Student: The target is large ribosomal subunit protein uL10 from Bacillota, possibly just one domain of it: MSKAIRDQKESQVEKIKKMLENAKAFVIVDYKGLNVAEDTDLRNSYRKNGVRYHVLKNTLLKIALNNLGYKDFDKFLEGTTSLAVSIDDVVAPAKVSAQKIAEFKKMQIKCGMVDGKFLSEQECNELSKLPSKETLIAQLLSMLLAPISSFARTIDAIAKQQESK

The starting design is a 66-residue minibinder: SEEARRILEELKRRVKNGDISEEEFQRYLERLYEIAMQEDDEEEYQEINEYVDEAEELLDEMRENQ

Backbone model:
């Protein structure tokens, strides 16, 4: 590998790292099987929703994620890989992705992240179903596990009801 | 990838000159997407997608300056 190619690769990793550091949420997507029209529709839909879509080399994405301390993504970085990232909307990356998966019957969400916390494919699919006004609840769900999360939501709802003085 | 690079350079020139509409910009973007989807070589595919990323940032800058 020439020095010029190595320097370019390092620069690419730094761009990816900044993207990931600035992200409030992202999903990692397998785009295999899309035709040109579907790929165009997908990219336009992400852009309309404030989501940036990047097709990234698995090795570079892996390096960037590991440098930021993420440990859970390595096994998902195989095959065709793209990144859908938002700096301010925890739901949009998963929601747009899930909508297009249902429309095209192609693609797959591999996994994701919300506020620095890893989400599985299933967790991303559940996130995609939440109303946008539930952004705070989505952040809470990403931080809590199932039984404790249910209890905390119930207590919070009761507390808010009592605060409406 | 010479076509993709030339498209990006043309976009930069036309945005600087203020002689491109958002609809025309969208046509160039869609051509870049098409070029990327035609590539079998992974390194070339990644290079074209870097041009796509730059073009999309340029579009954001154009919209913000309007």
């Amino acid at each position: 590998m020439s020095k010029a190619i190595r320097d370019q690769k390092e620069s690419q990793v730094e761009k990816i790292k900044k993207m990931l550091e600035n992200a409030k949420a992202f999903v990692i997507v397998d785009y295999k099987g899309l035709n040109v029209a579907e790929d165009t529709d997908l990219r336009n839909s992400y852009r309309k929703n404030g989501v940036r879509y990047h097709v990234l080399k698995n090795t570079l994405l892996k390096i960037a994620l590991n440098n930021l301390g993420y440990k859970d993504f390595d096994k998902f970085l195989e095959g065709t890989t793209s990144l859908a990232v938002s700096i301010d909307d925890v739901v949009a990356p998963a929601k747009v992705s899930a909508q297009k998966i249902a429309e095209f019957k192609k693609m797959q969400i591999k996994c994701g992240m919300v506020d620095g916390k890893f989400l599985s494919e299933q967790e991303c699919n559940e996130l995609s179903k939440l109303p946008s006004k539930e952004t705070l609840i989505a952040q809470l769900l990403s931080m809590l596990l199932a039984p404790i999360s249910s209890f905390a939501r119930t207590i919070d709802a009761i507390a808010k009801q009592q605060e409406s003085k | 990838s010479e076509e993709a690079r030339r498209i990006l350079e043309e976009l930069k020139r036309r945005v600087k000159n203020g002689d491109i509409s958002e609809e025309e910009f969208q046509r160039y973007l869609e051509r870049l997407y098409e070029i990327a989807m035609q590539e079998d070589d992974e390194e070339e595919y990644q290079e074209i997608n870097e041009y796509v990323d730059e073009a999309e940032e340029l579009l954001d800058e154009m919209r913000e300056n309007q």

How does it sit?

Tutor: It binds through its second and third helices. On helix 2, the binder's Q26, E30, Y33, E34 and M37 line a target helix running from V36 to R47. On helix 3, its Y45, Q46, N49 and D53 meet the target's H54 to K57 stretch and nearby Y31 and R43, while its E56 and D60 form salt bridges with target R47 and R52. All structures and outcomes here are computed, with no experiment behind them.

Student: What does the swap E56Q do on helix 3?

Tutor: This mutant is expected to be a weaker binder than the start. Glutamine keeps roughly the shape of glutamate but lacks the charge for the salt bridge with target R47. The mutant has no reliable pose, which suggests that the bridge helps position the binder.

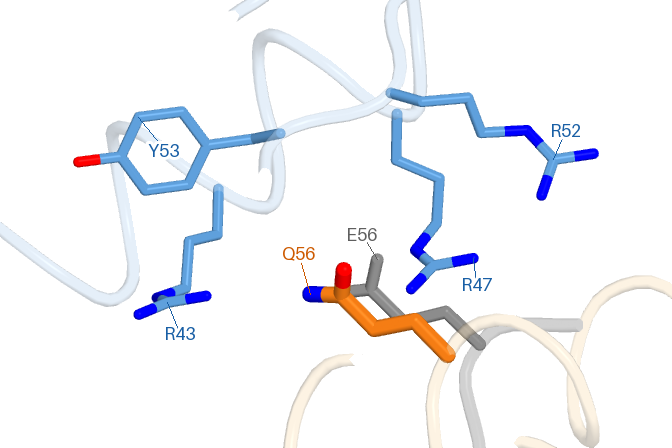
E56Q near target R43, R47, R52 and Y53, with the old side chain gray, the new one orange and target residues blue. Each close-up shows one of several predicted models, with close polar atoms joined by dashes; the discussion ignores those that don't recur across predictions.

Student: And E43H, earlier on that helix?

Tutor: Again we expect a weaker binder. The glutamate only grazes target K57, and the histidine grazes target Q8 instead. Such faint contacts explain little, though losing a negative charge near a lysine may matter.

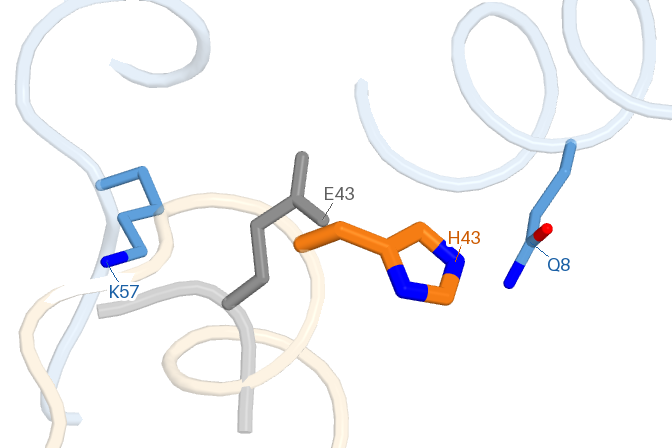
E43H with target Q8 and K57.

Student: What about Y33R on helix 2?

Tutor: Predicted binding is about the same, so the start remains the running best. Tyrosine rests against target T40 and R43 and hydrogen-bonds to R47. Arginine instead meets target V36 and forms a salt bridge with D39, though it lies near the like charge of R43.

The pose shifts too. Binder E42 gains contacts with target K32 and G79, and binder Y45 with T80, while binder Q26, E30 and E34 lose theirs with N44, T40 and V36. The gains and losses seem to cancel.

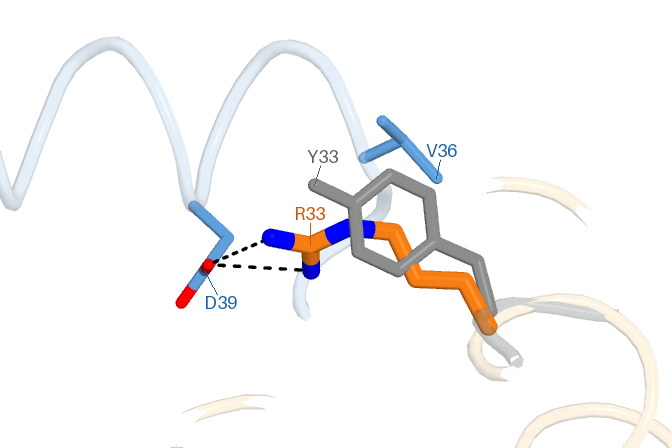
Y33R with target V36 and D39, the old binder laid onto the new pose.

Student: How does Y45E fare on helix 3?

Tutor: It is expected to bind about as well as the start. The ring lies against target Y31 and V55, whereas glutamate just brushes Y31. That packing appears dispensable in this design, but the swap brings no gain and is dropped.

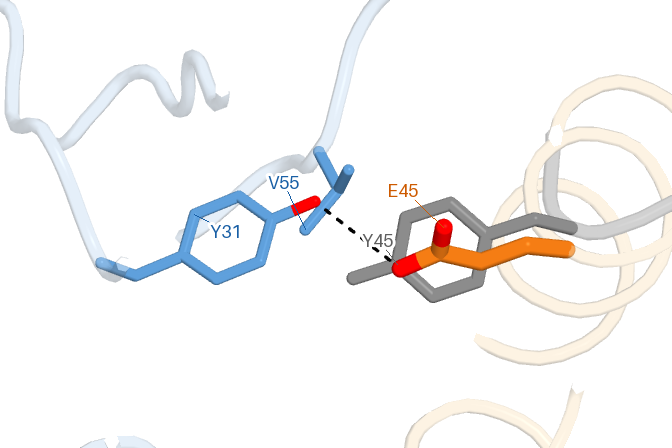
Y45E with target Y31 and V55.

Student: What happens with Q26N on helix 2?

Tutor: A weaker binder is expected. Glutamine hydrogen-bonds to target N44 and R47, but asparagine holds no lasting contact. It carries the same amide on a chain one carbon shorter, so it probably cannot reach.

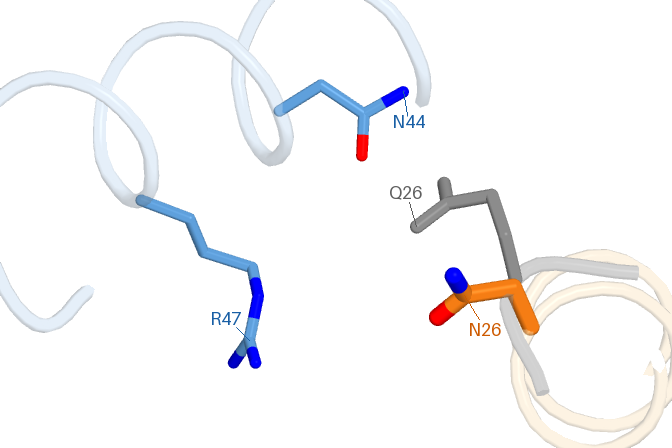
Q26N with target N44 and R47.

Student: And V52I on helix 3?

Tutor: That mutant is expected to be a stronger binder, and it becomes the running best. Valine hardly reaches target R43, while isoleucine settles against it. An arginine has a hydrocarbon stem as well as a charged tip, and the extra carbon may make a snugger fit with it.

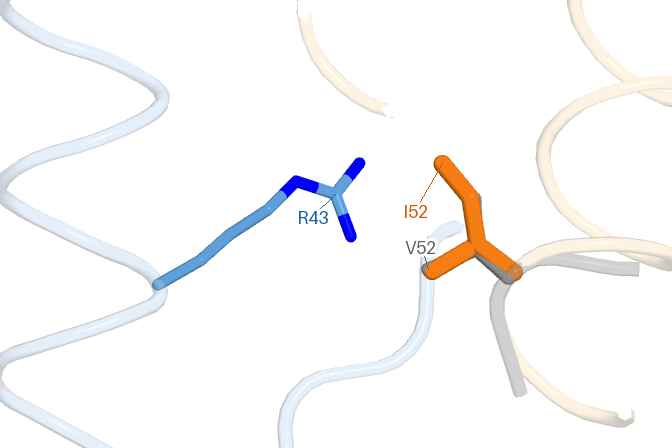
V52I with target R43.

Student: With I52 in place, what does its neighbor's swap D53S do?

Tutor: We expect a much weaker binder than the running best. Aspartate both hydrogen-bonds to target H54 and lies against it. Serine keeps a hydrogen bond but loses the close fit, so the bond alone seems insufficient. The lost charge may also count on this basic surface.

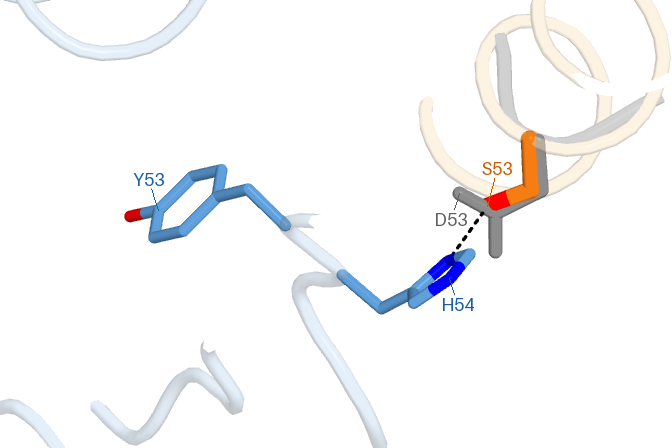
D53S with target Y53 and H54.

Student: What about Q46Y, also on helix 3?

Tutor: It is expected to be a stronger binder. Glutamine leans only on target K57, whereas tyrosine spreads across V55, L56 and K57. Binder Y45 also gains a hydrogen bond to target Y31. A broad ring plausibly suits this largely nonpolar patch, and the running best is now Q46Y/V52I.

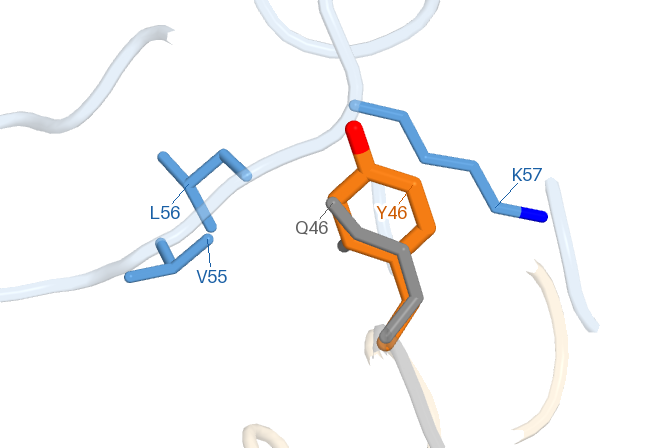
Q46Y with target V55, L56 and K57.

Student: And L59M, further along the helix?

Tutor: No real change in binding is predicted. In the running best, leucine only skims target R47, and methionine does likewise. Leucine stays.

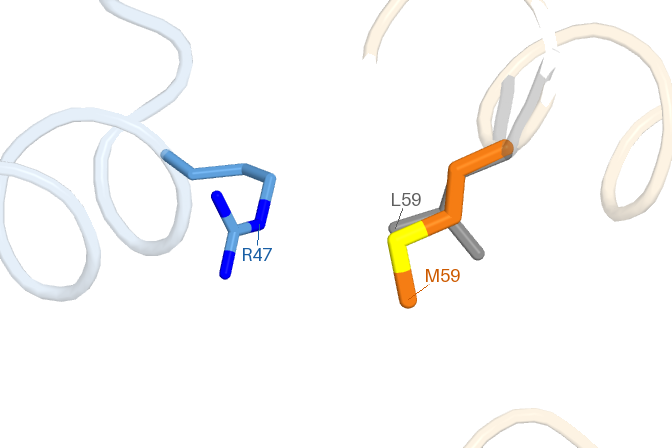
L59M with target R47.

Student: What does Y46E do?

Tutor: It gives what is expected to be a far weaker binder. Glutamate still touches target K57 but gives up V55 and L56, and binder Y45 loses its hydrogen bond to target Y31. An acid beside a lysine looks attractive, yet no salt bridge appears. Covering the patch seems to matter more here.

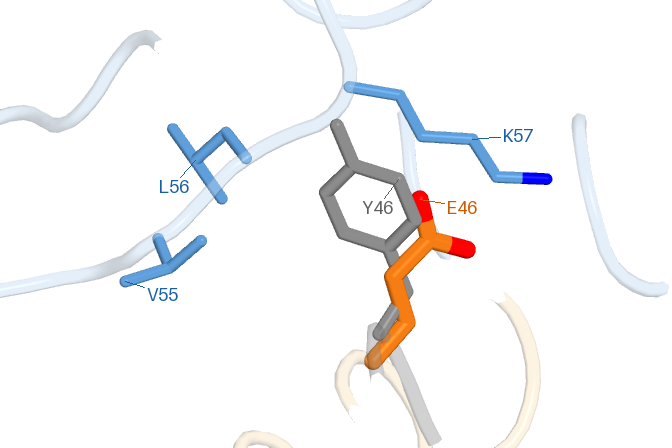
Y46E with target V55, L56 and K57.

Student: How about E34Q on helix 2?

Tutor: Expected binding stays level, and the swap is not kept. Both side chains rest on target V36, a nonpolar contact that presumably has no use for the charge.

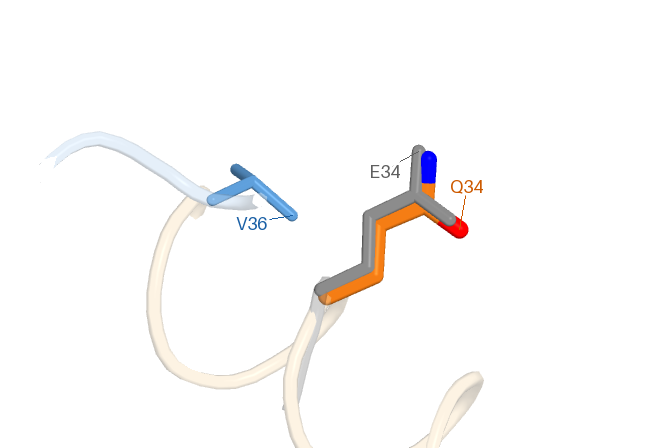
E34Q with target V36.

Student: And M37F, a turn further on?

Tutor: This mutant is predicted to roughly match the running best. Methionine lies against target N35, V36 and D39, and phenylalanine against L34, N35 and V36. Meanwhile binder Y45 loses its packing with target Y31. The ring seems merely to trade contacts, so methionine stays.

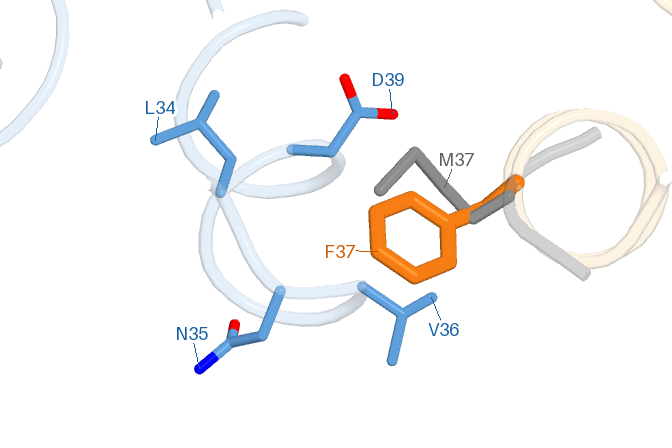
M37F with target L34, N35, V36 and D39.

Student: What about M62F, near the end of helix 3?

Tutor: Predicted binding is essentially unchanged, as is the running best. Neither residue keeps a contact with the target, so the ring has no evident partner there.

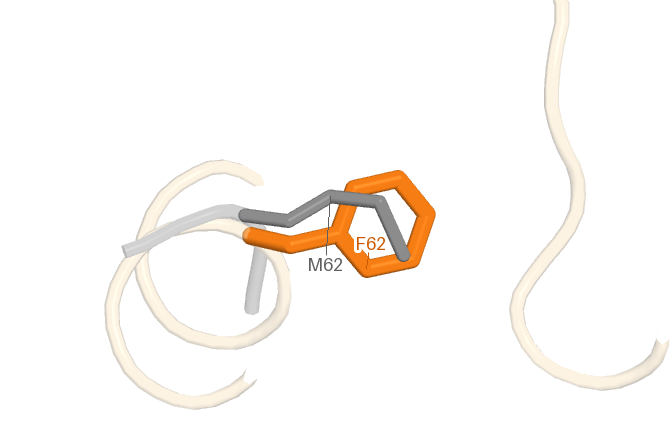
M62F, with no target residue close enough to draw.

Student: What happens with Y33W?

Tutor: The expectation is a weaker binder. Tryptophan still covers target T40 and R43 and adds N44, but the hydrogen bond to R47 goes, as does one that binder E30 makes to target N44 in the running best. Extra bulk apparently cannot replace those polar links.

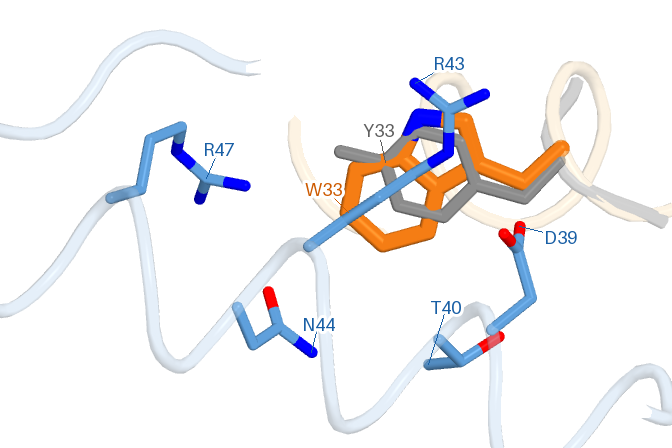
Y33W with target D39, T40, R43, N44 and R47.

Student: And N49L on helix 3?

Tutor: It is expected to be a much weaker binder. Asparagine hydrogen-bonds to target R43 while nestling against V55. Leucine is similar in size but its side chain cannot hydrogen-bond, which is the likely problem. With the pose now uncertain, its own contacts cannot be described.

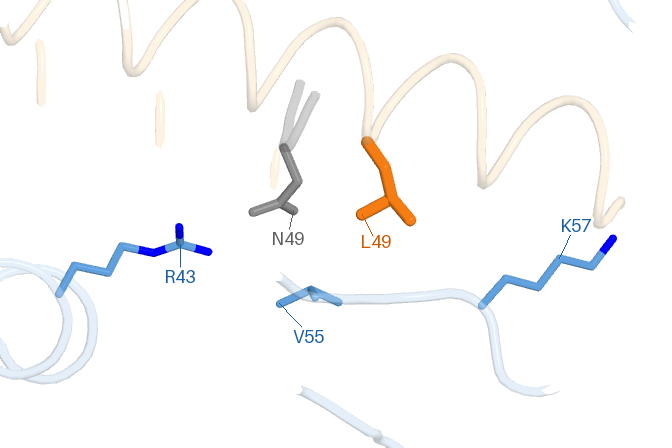
N49L with target R43, V55 and K57.

Student: What does Y33H do?

Tutor: Here a far weaker binder is expected. Histidine hydrogen-bonds to target T40 and R43 and leans on R43, but loses tyrosine's bond to R47. Binder Q26 also loses its bond to target R47, and binder E30 its bond to N44. Tyrosine seems to support this network better than either other ring. Arginine broke even without it, but in a shifted pose with new contacts.

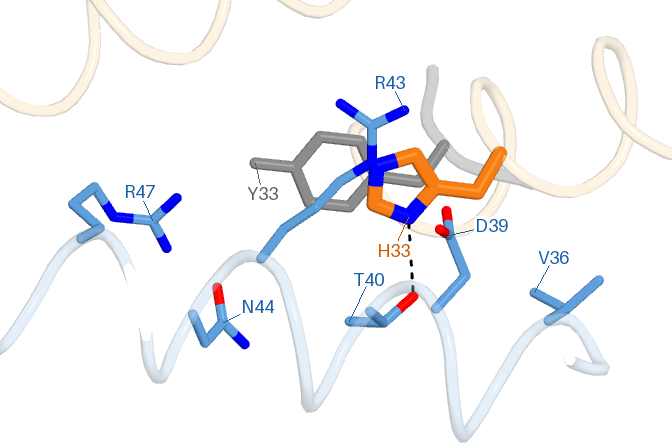
Y33H with target V36, D39, T40, R43, N44 and R47.

Student: How does E56R fare?

Tutor: That mutant is expected to be a much weaker binder, and no dependable pose emerges. The swap replaces the acid that pairs with target R47 with a positive charge, which probably repels it. Together with E56Q, this points to a need for negative charge here.

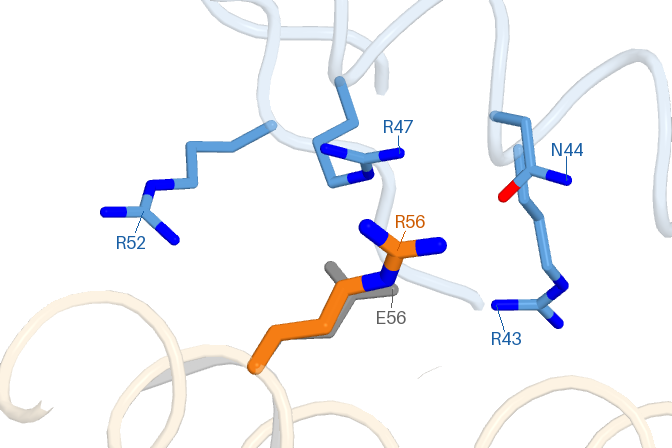
E56R with target R43, N44, R47 and R52.

Student: And Y46F?

Tutor: It is expected to bind about equally well. Phenylalanine covers target V55, L56 and K57 just as tyrosine does, which suggests that the ring does the work and the hydroxyl is optional. The running best keeps tyrosine.

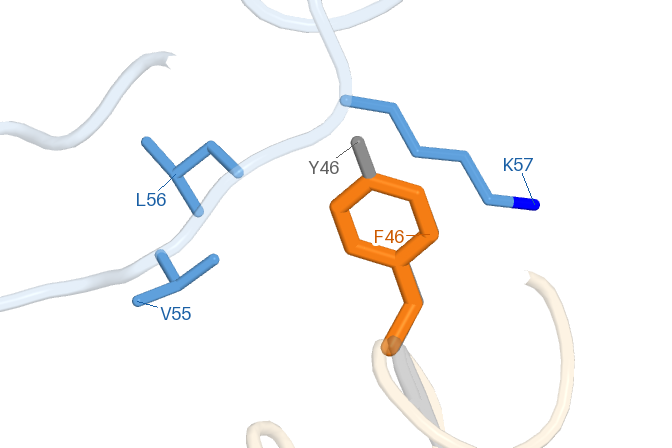
Y46F with target V55, L56 and K57.

Student: What about E50Q on helix 3?

Tutor: Little difference in binding is predicted, and the swap is left out. Glutamate hydrogen-bonds to target Q12, while glutamine only brushes Q8 and Q12. That bond seems to contribute little.

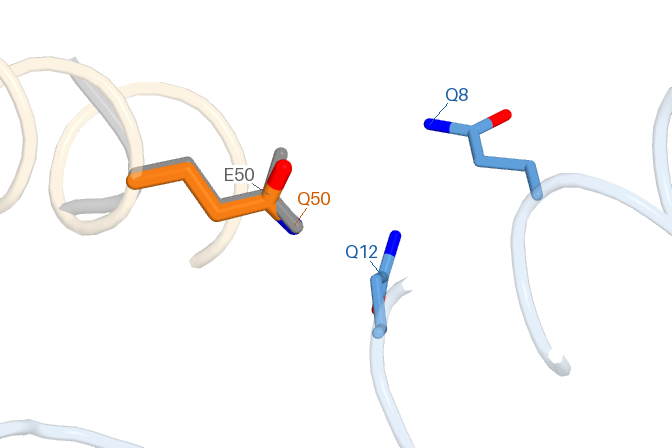
E50Q with target Q8 and Q12.

Student: Which design comes out best overall?

Tutor: Q46Y/V52I, which has a confidently predicted interface and is expected to be a far stronger binder than the start: SEEARRILEELKRRVKNGDISEEEFQRYLERLYEIAMQEDDEEEYYEINEYIDEAEELLDEMRENQ

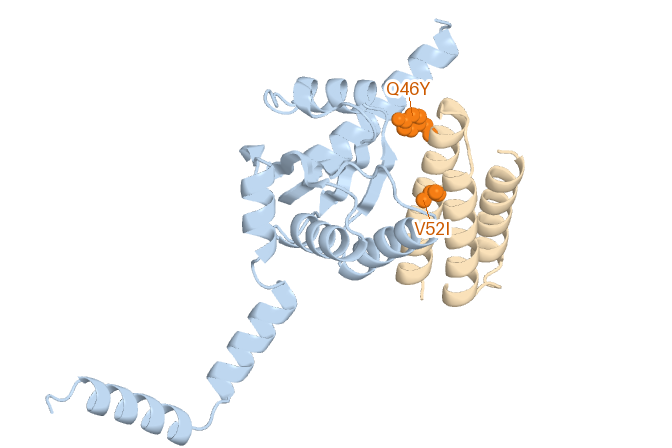
The final complex, with the target pale blue, the binder pale orange and side chains that differ from the start as orange spheres.

Student: So what does this target want from a binder?

Tutor: The predictions favor a polar network around the target's R43, N44 and R47. On the binder, that means an acid at 56, a hydrogen-bonding asparagine at 49, a glutamine's reach at 26 and, in this pose, tyrosine at 33. They also favor aspartate at binder position 53 against target H54, and glutamate at binder position 43, which forms a salt bridge with target K57 in the final design.

The predicted gains come from packing: an aromatic ring at binder position 46 across target V55, L56 and K57, and isoleucine at 52 beside target R43. Binder positions 34, 37, 45, 50, 59 and 62 tolerate the swaps tried without benefiting.

The predictions argue against removing or reversing the binder's charge at 56, putting histidine at 43, shortening 26 or 53, making 49 nonpolar, using tryptophan or histidine at 33, and replacing the ring at 46 with an acid.